A binder for this site on the Nocardia DNA-directed RNA polymerase subunit beta has two kinds of chemistry to satisfy. A helix displays the greasy side chains of Ile80, Phe83 and Ala84, while the surrounding surface is crowded with positively charged arginines, including Arg24, Arg64, Arg67, Arg88 and Arg112. The structures and binding effects described here are computed estimates that only experiments could confirm.

Target sequence: MSVCDFYRRVCDLPAEVNPPHLGRITLRAGRVCGLMMPAFIGSEVKAWMHRAGQQTGPVLTHPRSQRWTFLTAPDLPEDIRLFAEMSRLSVSILRAGEIALPGPGQRPGLFRAWVHPPRDPYRPQGRLVVEAIRRCAAQHTRQRWAVKAPPPVPPQAGR

Starting binder: MKKLLEKEIEKSKAVIQEIVPIIAKMEDQEEVSPEDDKEYKKLIREQNKLKKIIDILASIYFS

Here is the predicted structure of the unmutated complex.
Amino acid sequence: MSVCDFYRRVCDLPAEVNPPHLGRITLRAGRVCGLMMPAFIGSEVKAWMHRAGQQTGPVLTHPRSQRWTFLTAPDLPEDIRLFAEMSRLSVSILRAGEIALPGPGQRPGLFRAWVHPPRDPYRPQGRLVVEAIRRCAAQHTRQRWAVKAPPPVPPQAGR
Amino acid sequence: MKKLLEKEIEKSKAVIQEIVPIIAKMEDQEEVSPEDDKEYKKLIREQNKLKKIIDILASIYFS
């Protein structure tokens, strides 16, 4: 079974070889969506989902841009408030177009790789991943905001 | 006022959606010329600028 056939038949991913002369495998987003975020946020999101007892599903890494993409169901609404919120966090919602997948012949560590490889048709709802993003972002923001506030100065702090 | 803000947000969103696949293709290149790296960085800066514009406008729109 080819890698592309594995993605299509076992993982239920709309994958195809494109372009054929490079042997690249791409997924056409639509019935599968992506949430692409900075790797440091992605790792926190993955850890949070794990602690919450949730399967993360397939997660790609993009080494050159240091971003992770969670593959999800297409449940997220077309909502400009959601788009603005995700954009503020450098999270891209991928609803259409092509998503490059790891394939044969690519160099390890230079191209797309799996942080968590697909093994079956399972993908989390986008809403679950967005909730995890919001939880991680809220914790991150409060910590930075608290650090930036000047500490209370006792009457004779050792200056 | 909200109609105008919504139009400007959608305009910026549309430009981001146009440049995202271009950036993605550049990120998939194994070897990057200095000219391609310069164009990549330019597109990243443009995307970040548009994201900041959307953040400001959405903040006003939903206030």
């Amino acid at each position: 079974m080819s890698v592309c056939d594995f993605y299509r038949r076992v993982c239920d991913l709309p994958a195809e070889v494109n372009p054929p002369h490079l042997g690249r495998i791409t997924l056409r987003a639509g019935r599968v969506c992506g949430l692409m975020m900075p790797a440091f946020i992605g790792s926190e999101v993955k850890a949070w989902m794990h602690r919450a007892g949730q399967q993360t599903g397939p997660v790609l890494t993009h080494p050159r841009s240091q971003r992770w993409t969670f593959l999800t169901a297409p449940d997220l609404p077309e909502d400009i408030r959601l788009f603005a919120e995700m954009s503020r966090l450098s999270v891209s919602i991928l609803r259409a177009g092509e998503i490059a997948l790891p394939g044969p012949g690519q160099r390890p560590g230079l191209f797309r790789a799996w942080v968590h490889p697909p093994r079956d048709p399972y993908r989390p709802q986008g809403r679950l991943v967005v909730e995890a993003i919001r939880r991680c972002a809220a914790q991150h923001t409060r910590q930075r905001w608290a650090v930036k506030a000047p500490p209370p100065v006792p009457p004779q702090a050792g200056r | 006022m909200k109609k105008l803000l919504e139009k400007e947000i959608e305009k910026s969103k549309a430009v981001i959606q146009e440049i995202v696949p271009i950036i993605a293709k550049m990120e998939d290149q194994e070897e990057v010329s200095p000219e391609d790296d310069k164009e990549y960085k330019k597109l990243i800066r443009e995307q970040n600028k548009l994201k900041k514009i959307i953040d400001i406008l959405a903040s006003i729109y939903f206030s």

The binder has 63 residues, forming two helices joined by a loop. Its Ile9, Ile16, Ile54 and Phe62 cover the target's greasy patch, while its Asp28 and Asp55 pair with target Arg112 and Arg88. Each step makes a mutation in the baseline, the best design up to that point.

## Step 1: Ala58

Mutating alanine 58 to tryptophan is expected to hurt. The alanine, on the binder's second helix, only grazes target Ala84, and with tryptophan there is no reliable binding pose. The large ring system probably lacks room between the helices.

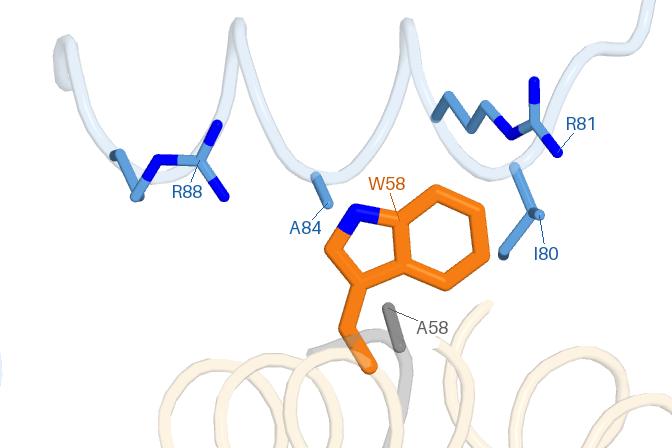
Alanine 58 to tryptophan beside target Ile80, Arg81, Ala84 and Arg88, with the old side chain gray, the new one orange and target residues blue. Here and below, any dashes link polar atoms that lie close in one sampled model; the text counts only contacts that most of the models share.

## Step 2: Lys51

With lysine 51 to arginine, predicted affinity rises sharply, and this becomes the baseline. The lysine, on the second helix, rests against target Ser87, near the like charge of target Arg67. Arginine keeps that awkward neighbor but packs against target Ser90 and hydrogen bonds to Ser92. Its broad guanidinium group, rich in hydrogen bond donors, seems better suited to these serines. Binder Glu30 also gains a salt bridge to target Arg24.

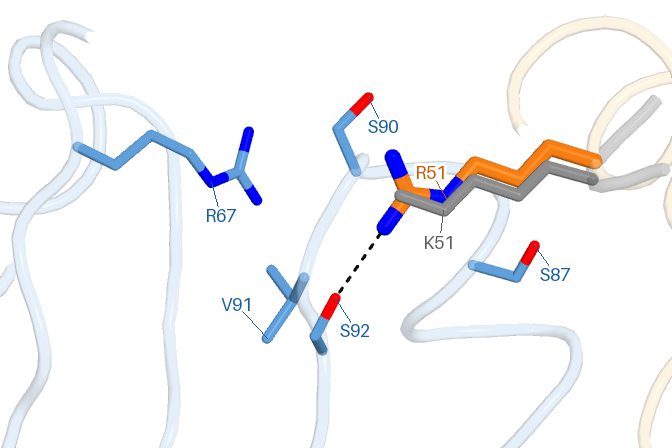
Lysine 51 to arginine, with target Arg67, Ser87, Ser90, Val91 and Ser92.

## Step 3: Phe62

The predicted effect of phenylalanine 62 to glycine is strongly negative. The ring, near the end of the second helix, lies against target Ile80 and Arg81, and without it the binder finds no dependable pose. Glycine removes that nonpolar surface and may also loosen the helix.

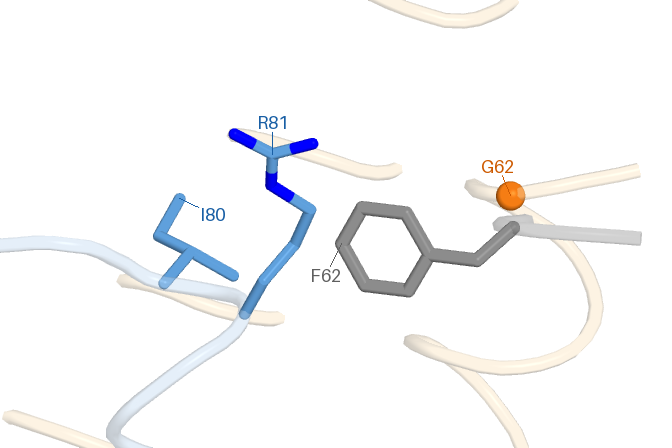
Phenylalanine 62 to glycine, with target Ile80 and Arg81.

## Step 4: Val32

Changing valine 32 to leucine leaves predicted affinity about level, so valine stays. Either loop residue only brushes target Arg64, and the extra carbon finds nothing more to cover.

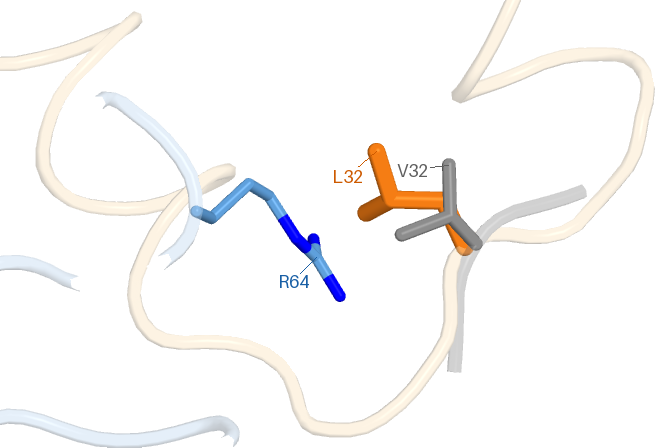
Valine 32 to leucine, with target Arg64.

## Step 5: Phe62

Phenylalanine 62 to tyrosine underperforms badly in silico. Tyrosine keeps the contact with target Arg81 but loses Ile80, and elsewhere the binder trades its Glu30 salt bridge for one between its Asp37 and target Arg64. The added hydroxyl may keep the ring from settling against the isoleucine. As with glycine, the inference is that this spot needs a large, fully nonpolar group.

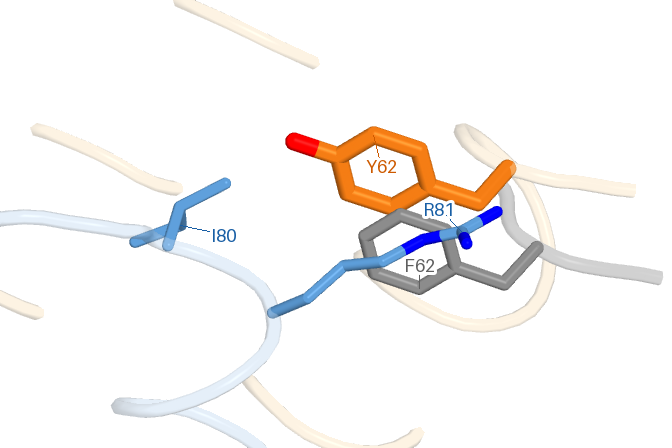
Phenylalanine 62 to tyrosine, with target Ile80 and Arg81.

## Step 6: Gln29

Glutamine 29 to glutamate is expected to help, and it joins the baseline. In the loop, glutamine lightly touches target Arg64, while glutamate skims both Arg24 and Arg64. It forms no salt bridge, and the one from binder Glu30 disappears, so direct contacts don't explain the gain. General attraction between a more negative loop and the target's arginines is a plausible cause.

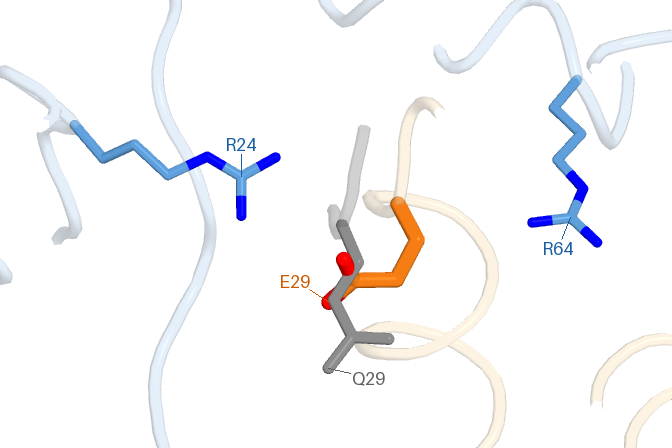
Glutamine 29 to glutamate, with target Arg24 and Arg64.

## Step 7: Ser12

Serine 12 to phenylalanine outperforms the baseline in silico and is carried forward. The serine, on the first helix, has no lasting contact, whereas the new ring packs against target Phe83, probably burying more greasy surface. The pose shifts too: binder Lys2 reaches target Ile80, Ile9 reaches Phe83 and Ile16 reaches Ser92, while binder Glu10 leaves Ile80 and Glu27 leaves Ser65.

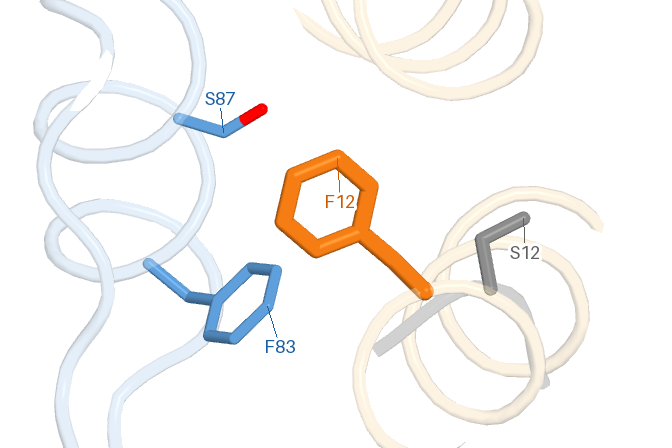
Serine 12 to phenylalanine, with target Phe83 and Ser87 and the old binder laid onto the new pose.

## Step 8: Glu31

Predicted affinity falls with glutamate 31 to phenylalanine. The loop glutamate just reaches target Arg64, but the ring finds no stable partner. The binder moves, and its Ile9 and Phe12 come off target Phe83. Losing a negative charge near the arginines may be responsible.

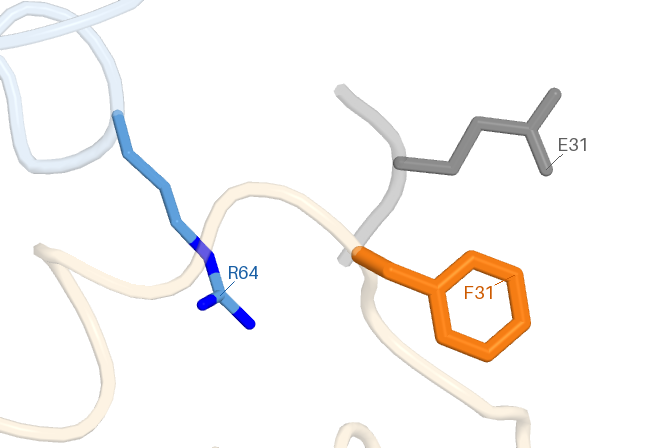
Glutamate 31 to phenylalanine, with target Arg64.

## Step 9: Ser59

For serine 59 to threonine, the predicted effect is essentially neutral, and the baseline stands. Threonine adds a hydrogen bond from the second helix to target Arg88, where serine has no consistent contact. Such a bond may do little more than replace one to water.

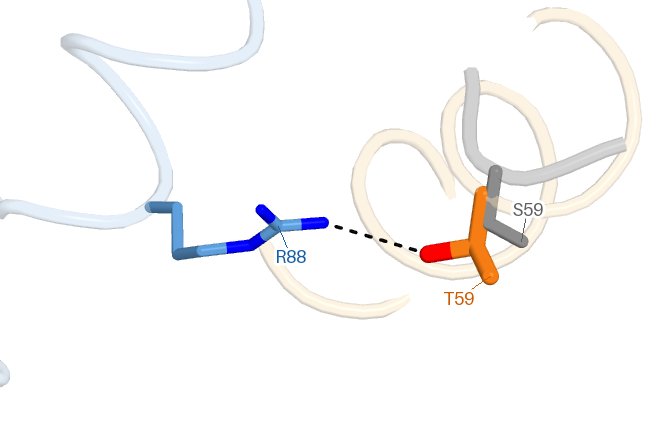
Serine 59 to threonine, with target Arg88.

## Step 10: Gln47

Glutamine 47 to asparagine is expected to hurt considerably. From the second helix, glutamine just reaches target Arg67 and Ser92, and the shorter amide holds neither. The pose changes, with binder Glu27 and Asp28 gaining hydrogen bonds to target His62 while Phe12 leaves target Phe83. Reach may matter, though such faint original contacts hardly explain so large a loss.

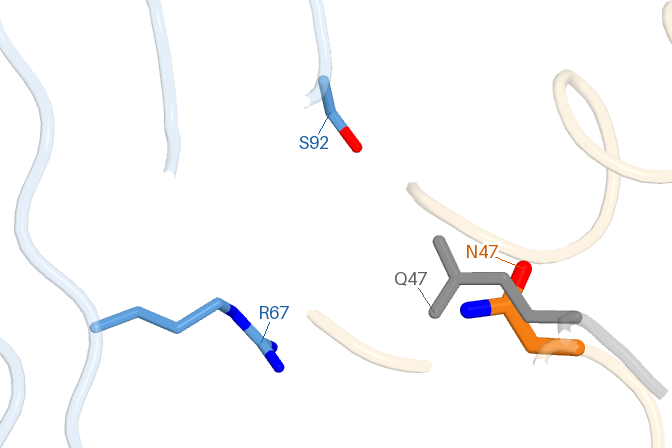
Glutamine 47 to asparagine, with target Arg67 and Ser92.

## Step 11: Glu27

Glutamate 27 to aspartate performs about like the baseline in silico and is not kept. At the end of the first helix, both acids hydrogen bond to target His62 and pack against it and Arg112. Aspartate gives up the Arg112 salt bridge and the Phe111 contact but bonds to the backbone of target Arg64, apparently an even trade.

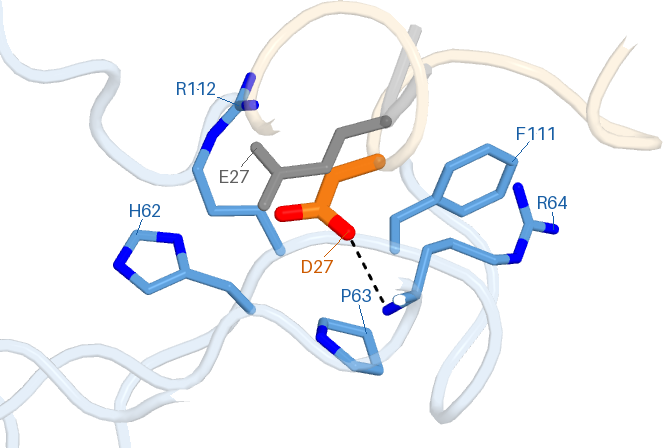
Glutamate 27 to aspartate, with target His62, Pro63, Arg64, Phe111 and Arg112.

## Step 12: Leu5

Leucine 5 to glycine has a negative predicted effect. Leucine makes only glancing contact with target Ile80, and glycine loses even that. The binder repositions, taking its Phe12 off target Phe83 and bringing its Lys2 near the like charge of target Arg81. Glycine's flexibility may unsettle the start of the first helix.

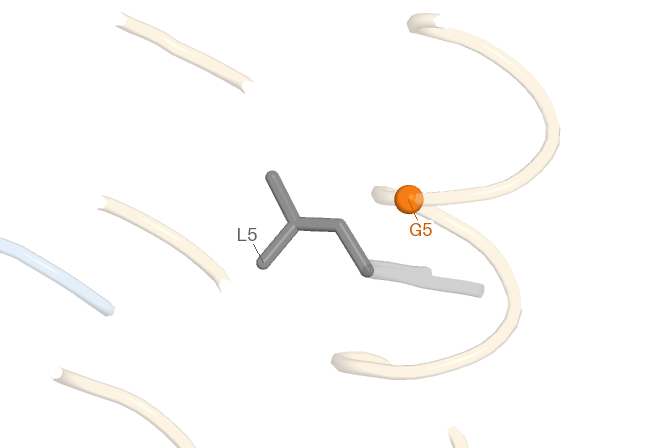
Leucine 5 to glycine, with the old binder laid onto the new pose and no target residue close enough to draw.

## Step 13: Tyr40

After tyrosine 40 to asparagine, predicted affinity falls steeply. Tyrosine extends from the second helix to pack against target Ser65 and hydrogen bond to Arg67. Asparagine does neither, presumably because it is too short, and the pose slips, separating binder Ile9 and Phe12 from target Phe83.

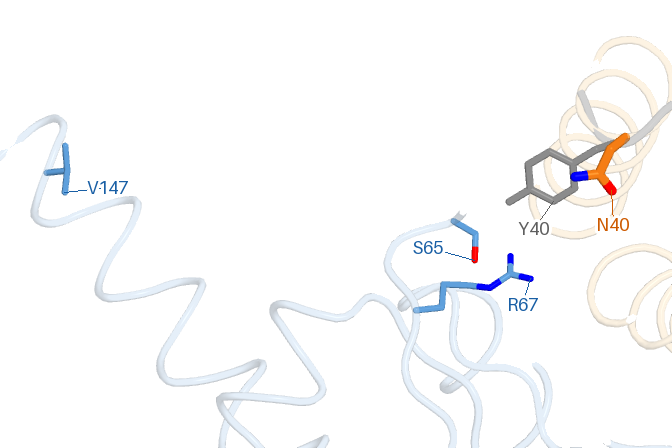
Tyrosine 40 to asparagine, with target Ser65, Arg67 and Val147.

## Step 14: Glu29

Glutamate 29 to arginine underperforms by a wide margin in silico. In the current pose, this position makes a backbone hydrogen bond to target Arg64. Arginine loses it and merely brushes target Arg64 and Phe111 as the binder shifts. Negative beats neutral here in the predictions, and positive does far worse than negative, which suggests repulsion from the target's arginines.

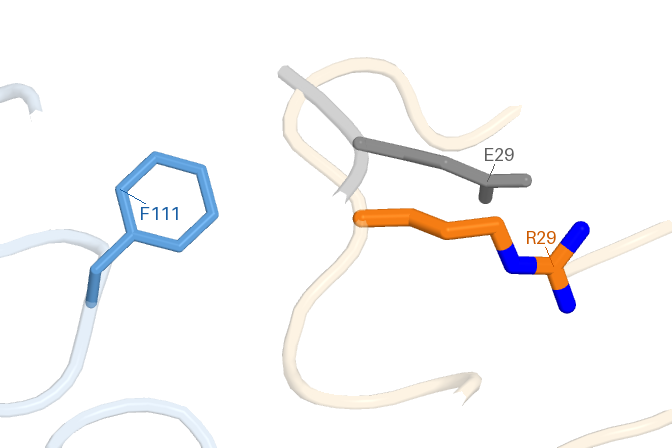
Glutamate 29 to arginine, with target Phe111 and the old binder laid onto the new pose.

## Step 15: Gln47

The predicted effect of glutamine 47 to leucine is negative. The light contacts with target Arg67 and Ser92 vanish, as do binder Tyr40's hydrogen bond to Arg67 and binder Val20's packing against target Leu94. Since asparagine also loses out, this position may need both length and a polar tip.

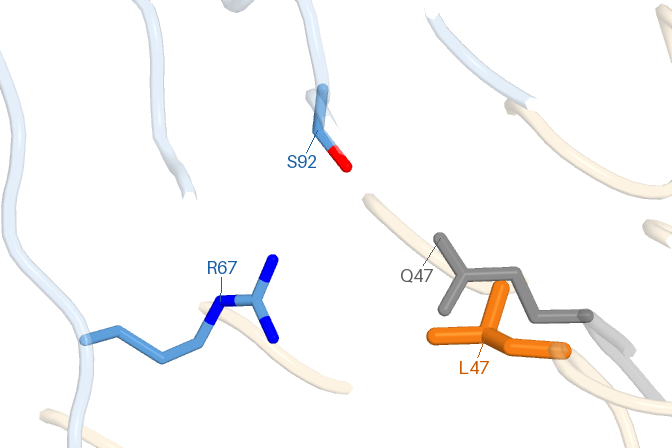
Glutamine 47 to leucine, with target Arg67 and Ser92.

## Step 16: Glu30

Glutamate 30 to tryptophan is expected to hurt a great deal. This loop position keeps its backbone hydrogen bond to target Arg64, and the ring adds packing there. However, the pose moves, and binder Ile9 and Phe12 lose target Phe83. Added bulk and lost negative charge could both contribute.

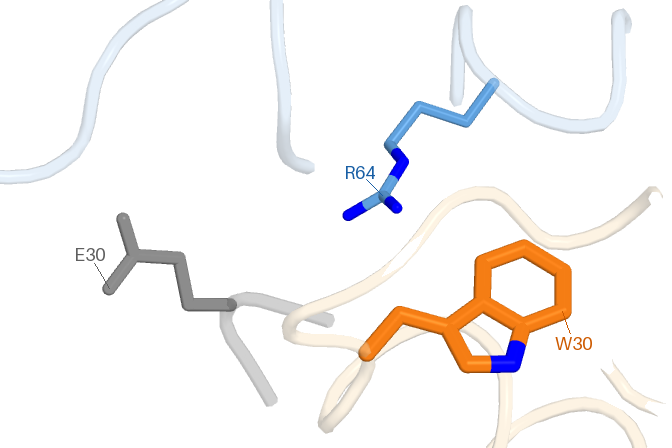
Glutamate 30 to tryptophan, with target Arg64 and the old binder laid onto the new pose.

## What this target wants

The best design combines lysine 51 to arginine, glutamine 29 to glutamate and serine 12 to phenylalanine. It far outperforms the start in silico, and its interface is predicted with confidence.

Final binder: MKKLLEKEIEKFKAVIQEIVPIIAKMEDEEEVSPEDDKEYKKLIREQNKLRKIIDILASIYFS

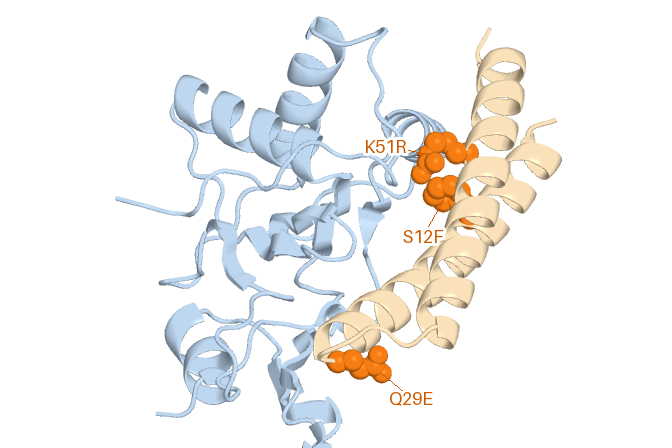
The whole final complex, with the target pale blue, the binder pale orange and the side chains that differ from the start as orange spheres.

The predictions favor nonpolar cover for target Ile80 and Phe83, with phenylalanine at binder positions 12 and 62, supported by Ile9. Along the second helix they favor long side chains with polar tips: Tyr40 toward target Ser65 and Arg67, Gln47 nearby, and Arg51, which in the final pose bonds to the backbone of target Ser87.

Facing the target's arginines, the predictions favor an acidic stretch from binder positions 27 to 31, with either acid tolerated at 27. Binder Asp28 and Asp55 also hold salt bridges, though neither is tested by mutation.

They disfavor positive charge at 29, aromatics in place of the loop's glutamates, tryptophan at 58, tyrosine at 62, glycine at 5 or 62, and shorter side chains at 40 or 47. An extra contact alone is no sign of better predicted binding, especially when the binder's first helix loses its hold on target Phe83.